A nanobody against Halorhabdus acetyl-CoA synthetase

The starting design is a 124-residue nanobody that rests on helices and loops of Halorhabdus acetyl-CoA synthetase, chiefly through CDR3. All structures and outcomes here are computed predictions, not measurements.

Target: MDPEVLGDLVAPERRSEALAYRRADDRARSHTYESFCATAWKTANLLRLYGVHAGTTVGIVDAPKRPDGQPPTDPTRQATTPIPEVLLSFVGAGTLGANVQFDPAPPFDGGALLCPAAWSEAYETSAGCTTLAYGGPPTDPEVVHFESEFWSETPIAPPESVSPDAALVTTAREYTHEELLGAAQTFIEDVELEAGDAISIDARLGHPGTIAGGVVAPLVVGGTIHVGGNDVAVRIGDNGVDPDRIIQDDSDERDSPT

Starting design: EVQLVESGGGVVQPGGSLRLSCAASGFILSYYQTYWYRQAAGIERELIASINPGGSTNYVDSVKGRFTISRDNSENTMYLQMNSLRAEDTGLYYCAAEYMRLLDDEDDPDPDYWGQGTLVTVSS

The two are predicted to dock like this:
């Protein structure tokens, strides 16, 4: 049975001891579907508490937990190493029927923005936007401390019902749950991805092809999102599959040389 | 300035007790997974106890029932109560802190901050 919406990928029947996420560096990190699925529900409930609902636009800054310096002026030129806070907020937002803009340019005019605490004062937002900060306690009392609020949440099913034609990822246009899941399924067939296979993400997360091939596809098959891994079945981006081959990104202007 | 400072080490007879303290400054300890490590001469540093932001504790088998990790958030300080000490408990004891995790599966610790260590000698 093929999933119809992103939230189907983190439903209780998906929970297992299989690995959903792994980071390979000097200190290998591994997280099971048990933990990943439960945490996606907690993250959805946290976002919901701060006004995220169907149709809300959620900005997610894909950055290290504690980045140096200032936010980049053109995030489309960054390699990405998505951390659990970023991935689980994407899945949580999608479970609520919200749509996600990755690395939005300031000022951001959506309902919620997730960013590193080190950068929370650099992102100008509209009056109705709630900023949630990861990677450290924010100094501004109006900024939500993401991890602190997360520990008080419970992993109960979010009550939202989401249509497959709801927007999930937004760039120059909206990409629906149905489009991203459909592209992921085609990609799974093309590369013969199987349960337990790992996919490495070496392209920017804000590209819809990266989401479909690097995030959705492994979750569909019960595979592993393997950040920084060399021992992988498939690589998205450098030395692997071009995200445009999975879904064309209509906002290609960010790739123009200057 | 961020610091972790251990204290309370010393010389004790087998069967004795010590209480180690780890005082944090420059950050709020209760937002961190916190750890005690020990290092005997010629051996790699070994994780022996942990306490997470929610207060759940874990211990290696060699110290279970003898050592107790705890935290006092009002004093921004973590403790290790060590009872029934043995000669093999001799070593440098380090505290360490890792910013709180969303995913709390069994993972190797990745501390952001380390103390300089306090020496415990158990000798007859």

The binder's Leu102 and Leu103 occupy a largely hydrophobic patch around target Leu88. Its Tyr99 lies along target Gly135 and Gly136, and its Pro53 and Met100 meet target Trp151. Each variant is compared with its parent, the best design so far, and its replacements are kept only if it improves on that parent.

The first variant changes tyrosine 32 to glutamate, asparagine 52 to leucine and aspartate 105 to serine. Originally, Tyr32 hydrogen-bonds to target Arg66, Asn52 grazes target Trp151, and Asp105 hydrogen-bonds to target Thr32 and Ser35. The combination is predicted to impair binding severely. No reliable pose emerges, so lost hydrogen bonds are only a possible cause.

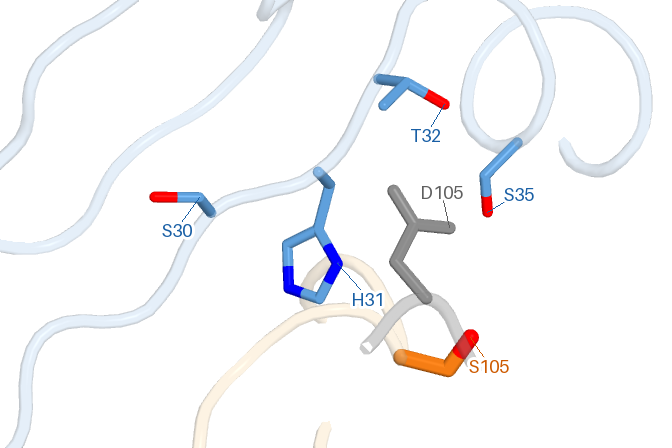
Aspartate 105 (gray) to serine (orange), overlaid on the parent's pose, with target His31, Thr32 and Ser35 in blue. Throughout, dashed lines are the polar contacts of just the one model drawn; the text goes by what most predictions agree on, which may be fewer bonds.

The second variant changes isoleucine 28 to alanine, proline 53 to isoleucine, glycine 54 to threonine and leucine 102 to valine. Ile28 has no lasting contact, Pro53 and, marginally, Gly54 meet target Trp151, and Leu102 touches target Thr39, Glu85, Leu88, Phe146 and Phe150. These replacements are expected to leave the binder holding more tightly, and all are kept. Val102 retains Glu85 and both phenylalanines, trading Thr39 and Leu88 for target Pro84, while Ile53 still meets the tryptophan. A shorter hydrophobic side chain may suit the patch, but no replacement is isolated.

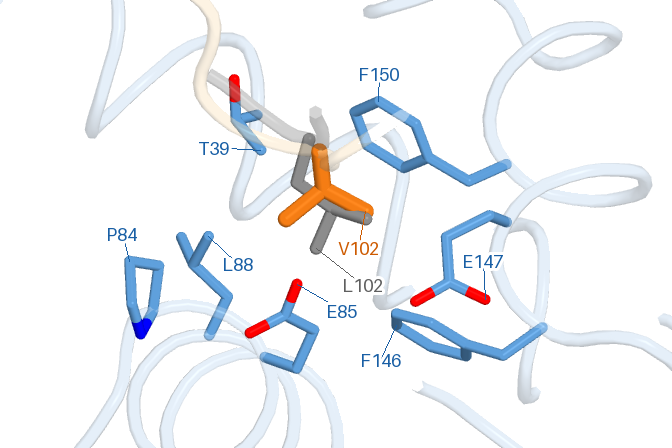
Leucine 102 to valine, with target Pro84, Glu85, Phe146 and Phe150.

Next come tyrosine 99 to lysine, arginine 101 to asparagine and proline 111 to threonine. Tyr99 hydrogen-bonds to the target's His145, Glu147 and Gly136 backbone, whereas the others make glancing contacts. Relative to the parent, this is a far weaker predicted binder. It cannot be placed confidently, perhaps because flexible lysine cannot reproduce tyrosine's flat packing and bonding geometry.

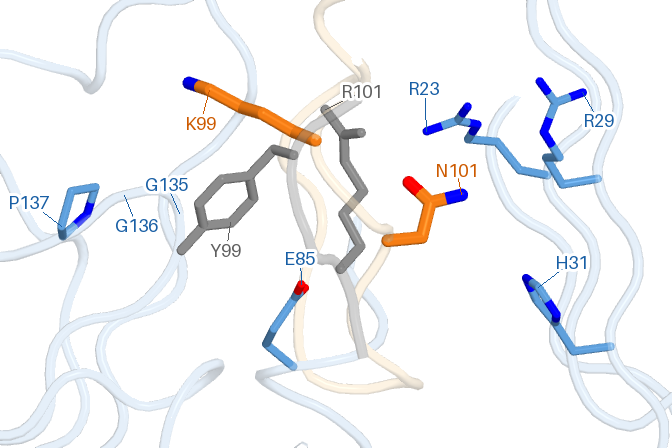
Tyrosine 99 to lysine and arginine 101 to asparagine, overlaid on the parent's pose, with target Glu85, Gly135 and Gly136.

Another variant combines tyrosine 31 to serine, tyrosine 99 to histidine, methionine 100 to isoleucine and aspartate 105 to serine. Beside Tyr99's network, Tyr31 lies against target Pro137 and His145, Met100 against target Glu147 and Trp151, and Asp105 now only skims the surface. In the model, this looks like a large step backward. The pose is unresolved, plausibly because both tyrosines are lost.

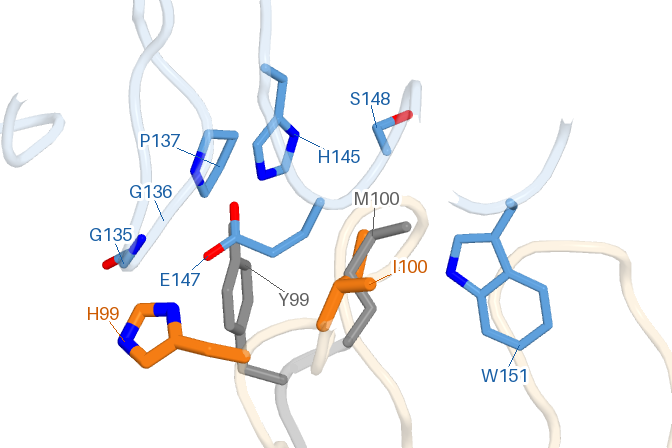
Tyrosine 99 to histidine and methionine 100 to isoleucine, with target His145, Glu147 and Trp151.

Serine 56 to aspartate is then paired with methionine 100 to leucine. Ser56 has no stable partner, while Met100 adds a backbone hydrogen bond to its packing against target Trp151. The pair greatly impairs predicted binding. No dependable pose remains, and the contacts do not show which replacement is responsible.

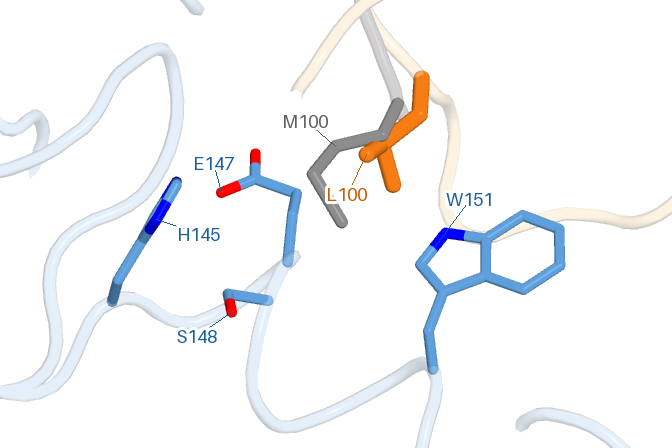
Methionine 100 to leucine, with target Glu147 and Trp151.

The sixth variant changes threonine 54 to valine, methionine 100 to tyrosine, and aspartates 104 and 105 to glutamate. Met100 and Asp104 rest against target Trp151, and the others touch the target lightly. The binder is expected to hold much less tightly. Its placement is uncertain, and larger side chains may crowd the tryptophan.

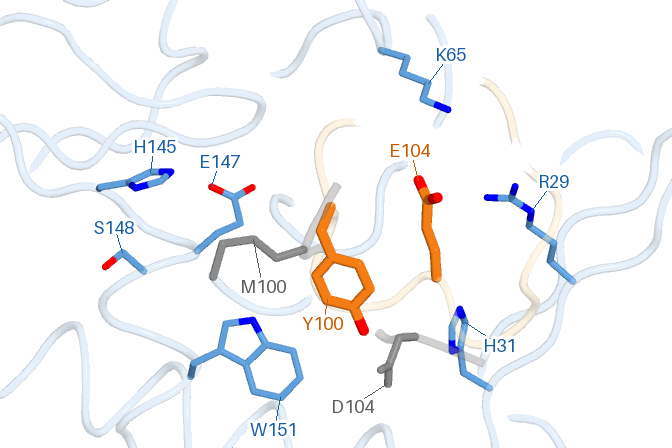
Methionine 100 to tyrosine and aspartate 104 to glutamate, with target Glu147, Ser148 and Trp151.

Tyrosines 31 and 99 to asparagine follow, with proline 109 to tyrosine. Both original tyrosines engage target His145, while Pro109 has no regular contact. This variant is a much weaker computed binder than its parent. No clear pose forms, possibly because asparagine is too short to replace either ring.

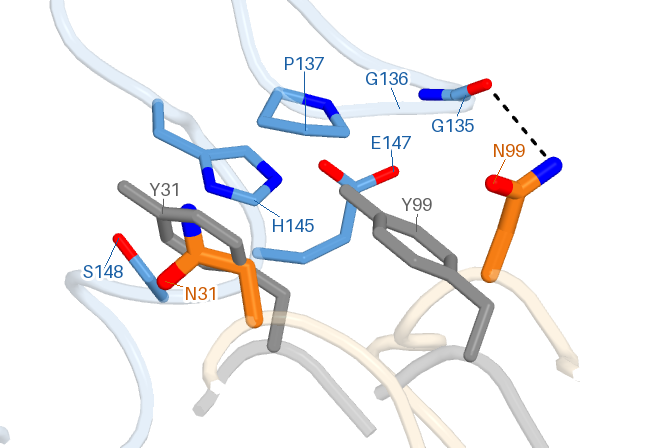
Tyrosines 31 and 99 to asparagine, with target Pro137, His145 and Glu147.

The next replacements are tyrosine 31 to glycine, leucine 103 to phenylalanine and aspartate 105 to leucine. Tyr31 covers target Pro137, Leu103 nestles among target residues including Phe36, Thr39 and Leu88, and Asp105 brushes target His31. The prediction is a major setback. Without a trustworthy pose, lost tyrosine packing and crowding by phenylalanine both remain conjectures.

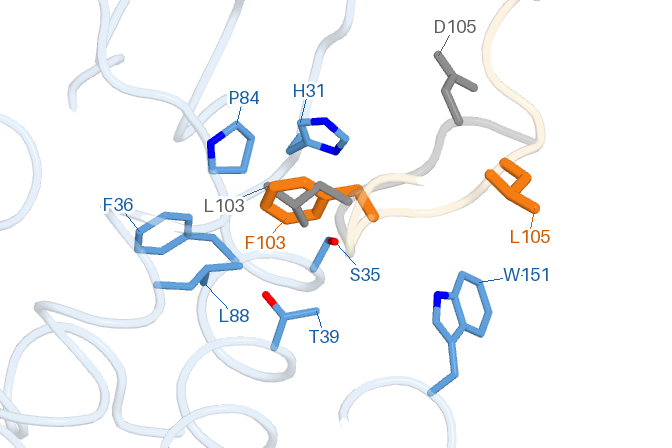
Leucine 103 to phenylalanine and aspartate 105 to leucine, with target His31, Phe36 and Leu88.

The ninth variant changes tyrosine 31 to tryptophan, isoleucine 53 to leucine, and aspartate 104 and proline 111 to glycine. Tyr31 meets target Pro137, Ile53 and Asp104 meet target Trp151, and Pro111 grazes target Arg27. The set sharply reduces modelled binding. The pose is undefined, and the glycines may make CDR3 too flexible.

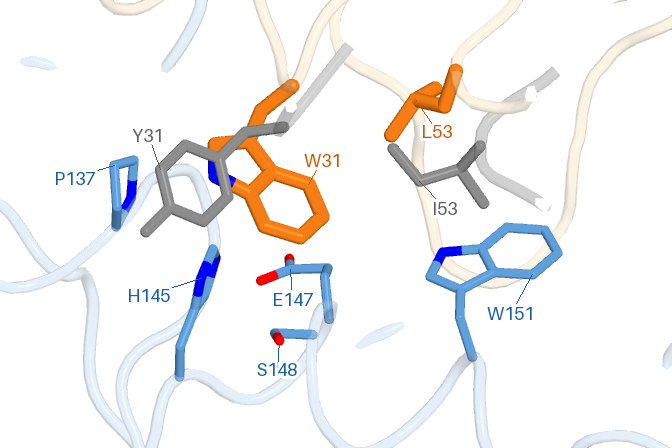
Tyrosine 31 to tryptophan and isoleucine 53 to leucine, with target Pro137, His145 and Trp151.

Methionine 100 to leucine is next combined with arginine 101 to threonine and leucine 103 to serine. Met100 contacts target Glu147 and Trp151, Arg101 brushes target Glu85 and Trp151, and Leu103 occupies the hydrophobic patch. The binder is predicted to hold more tightly, and this variant becomes the parent. In a shifted pose, Leu100 lies against target Trp151, Thr101's backbone hydrogen-bonds to it, and Ser103 hydrogen-bonds to target Arg29 and His31. Ile53 and Thr54 reach target Ser148 and Ser152 respectively, while binder Asp110 loses its salt bridges. The new contacts may outweigh that loss, and Leu100 is evidently tolerated in this setting.

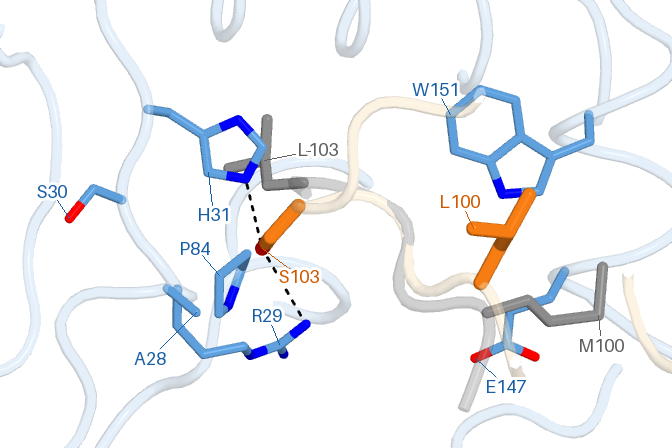
Leucine 103 to serine and methionine 100 to leucine, with target Arg29, His31 and Trp151.

The following variant changes valine 102 to proline, serine 103 to leucine and glutamate 106 to proline. Val102 sits in the hydrophobic patch, Ser103 bonds to target Arg29 and His31, and Glu106 leans on target Trp151. Against the new parent, it is a far weaker predicted binder. The pose shifts again: Pro102 loses target Pro84, Leu103 regains the patch but loses Arg29, and Pro106 retains Trp151. Such ample packing does not explain the decline, though the prolines may strain the loop.

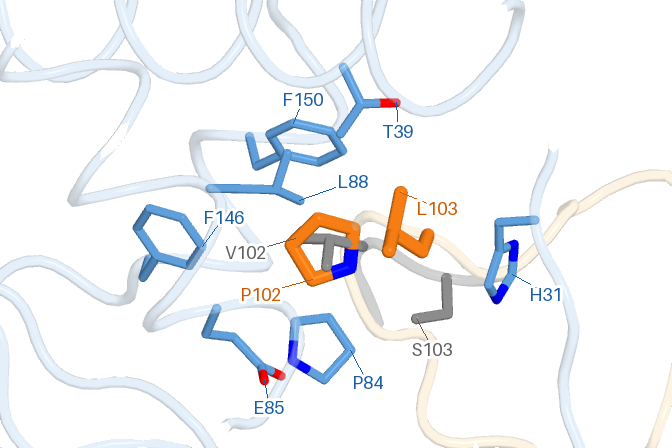
Valine 102 to proline and serine 103 to leucine, with target His31, Leu88 and Phe150.

Next are tyrosine 31 to isoleucine, tyrosine 99 to asparagine, leucine 100 to tyrosine and serine 103 to glycine. The parent residues contact target Pro137, Glu147, Trp151 and Arg29, respectively, among others. Computationally, this looks like a long step backward. No convincing pose appears, perhaps because several anchors change together.

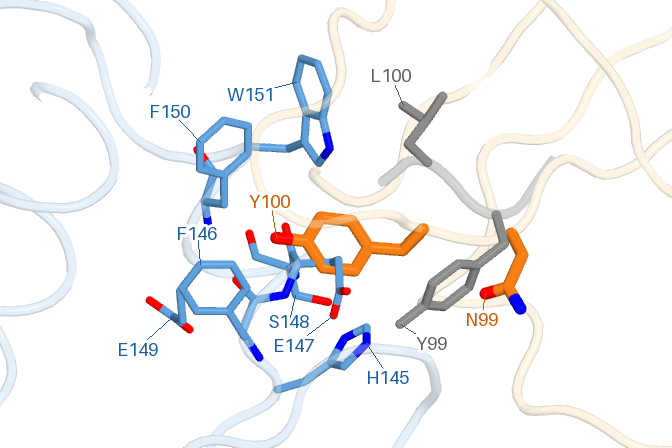
Tyrosine 99 to asparagine and leucine 100 to tyrosine, overlaid on the parent's pose, with target His145, Glu147 and Trp151.

The thirteenth variant changes tyrosine 31 to lysine, tyrosine 99 to alanine and leucine 100 to tryptophan. Both tyrosines lie against target His145, and Leu100 against target Trp151. These replacements strongly impair predicted binding. The binder finds no secure position, possibly because alanine supplies neither Tyr99's ring nor its hydroxyl.

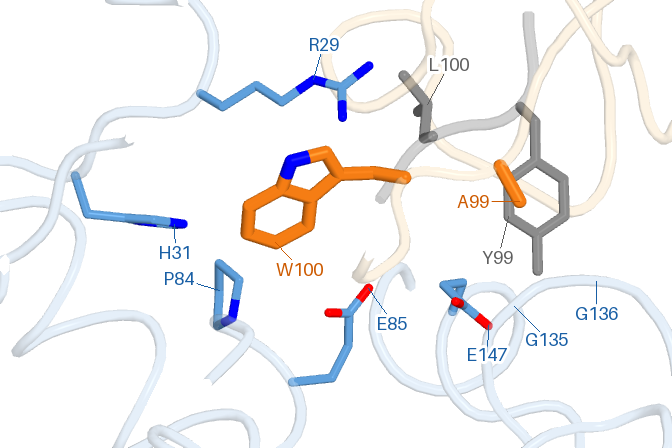
Tyrosine 99 to alanine and leucine 100 to tryptophan, with target Gly135, Gly136 and Glu147.

Glutamine 33 to alanine is then paired with glutamate 98 to glutamine. Neither parent residue contacts the target consistently. The pair is expected to tighten binding, and both are carried forward. The new residues also lack steady contacts, so the interface offers no direct explanation.

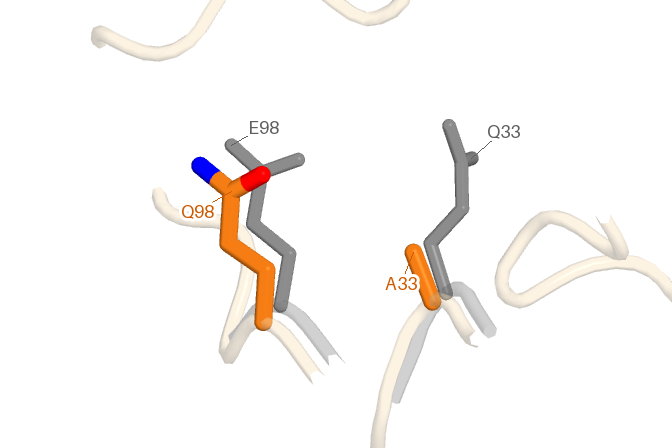
Glutamine 33 to alanine and glutamate 98 to glutamine, with no target residue near enough to draw.

The next variant changes tyrosine 99 to phenylalanine, valine 102 to threonine and glutamate 106 to isoleucine. Tyr99 holds its hydrogen-bond network, Val102 meets target Phe146 and Phe150, and Glu106 touches target Trp151. It is a much weaker modelled binder than its parent. The pose is indeterminate; removing a hydroxyl from a polar site and adding one to a hydrophobic site could both be costly.

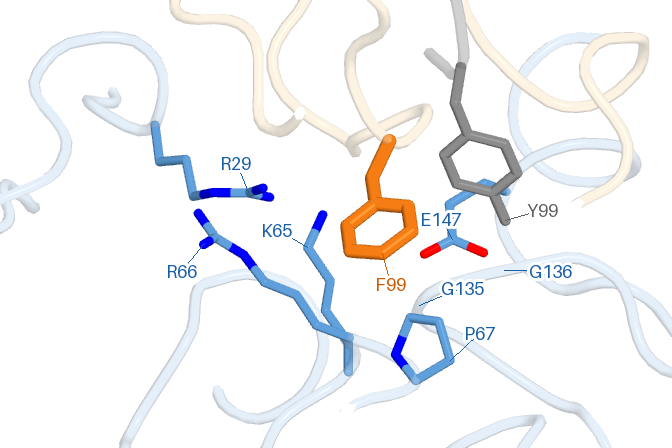
Tyrosine 99 to phenylalanine, with target Gly135, Gly136 and Glu147.

The best design is therefore the fourteenth variant, carrying Ala28, Ala33, Ile53, Thr54, Gln98, Leu100, Thr101, Val102 and Ser103. Its predicted binding far exceeds that of the starting design, although confidence in its interface is moderate.

Best design: EVQLVESGGGVVQPGGSLRLSCAASGFALSYYATYWYRQAAGIERELIASINITGSTNYVDSVKGRFTISRDNSENTMYLQMNSLRAEDTGLYYCAAQYLTVSDDEDDPDPDYWGQGTLVTVSS

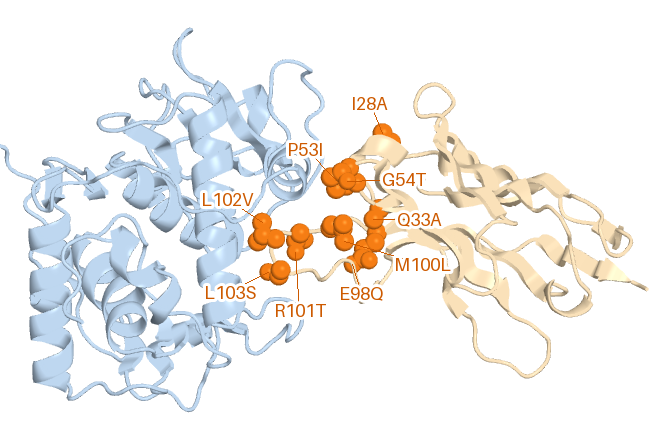
The final complex, with the target pale blue, the binder pale orange and side chains that differ from the start as orange spheres.

Against this target, the predictions favor tyrosine at binder position 99, bonding to target Gly136, His145 and Glu147, and at 31, covering target Pro137 and His145. Every variant replacing either fares far worse, though always with other replacements present. They also favor a compact hydrophobic residue at 102, against target Phe146 and Phe150, and aliphatic side chains at 53 and 100 around target Trp151, supported by the binder's Glu106 and Thr101 backbone. In that arrangement, a small polar residue at 103 suits target Arg29 and His31. On the evidence of combined replacements only, the predictions discourage aromatic residues at 100 or 103, a polar residue at 102, and new glycines or prolines in CDR3.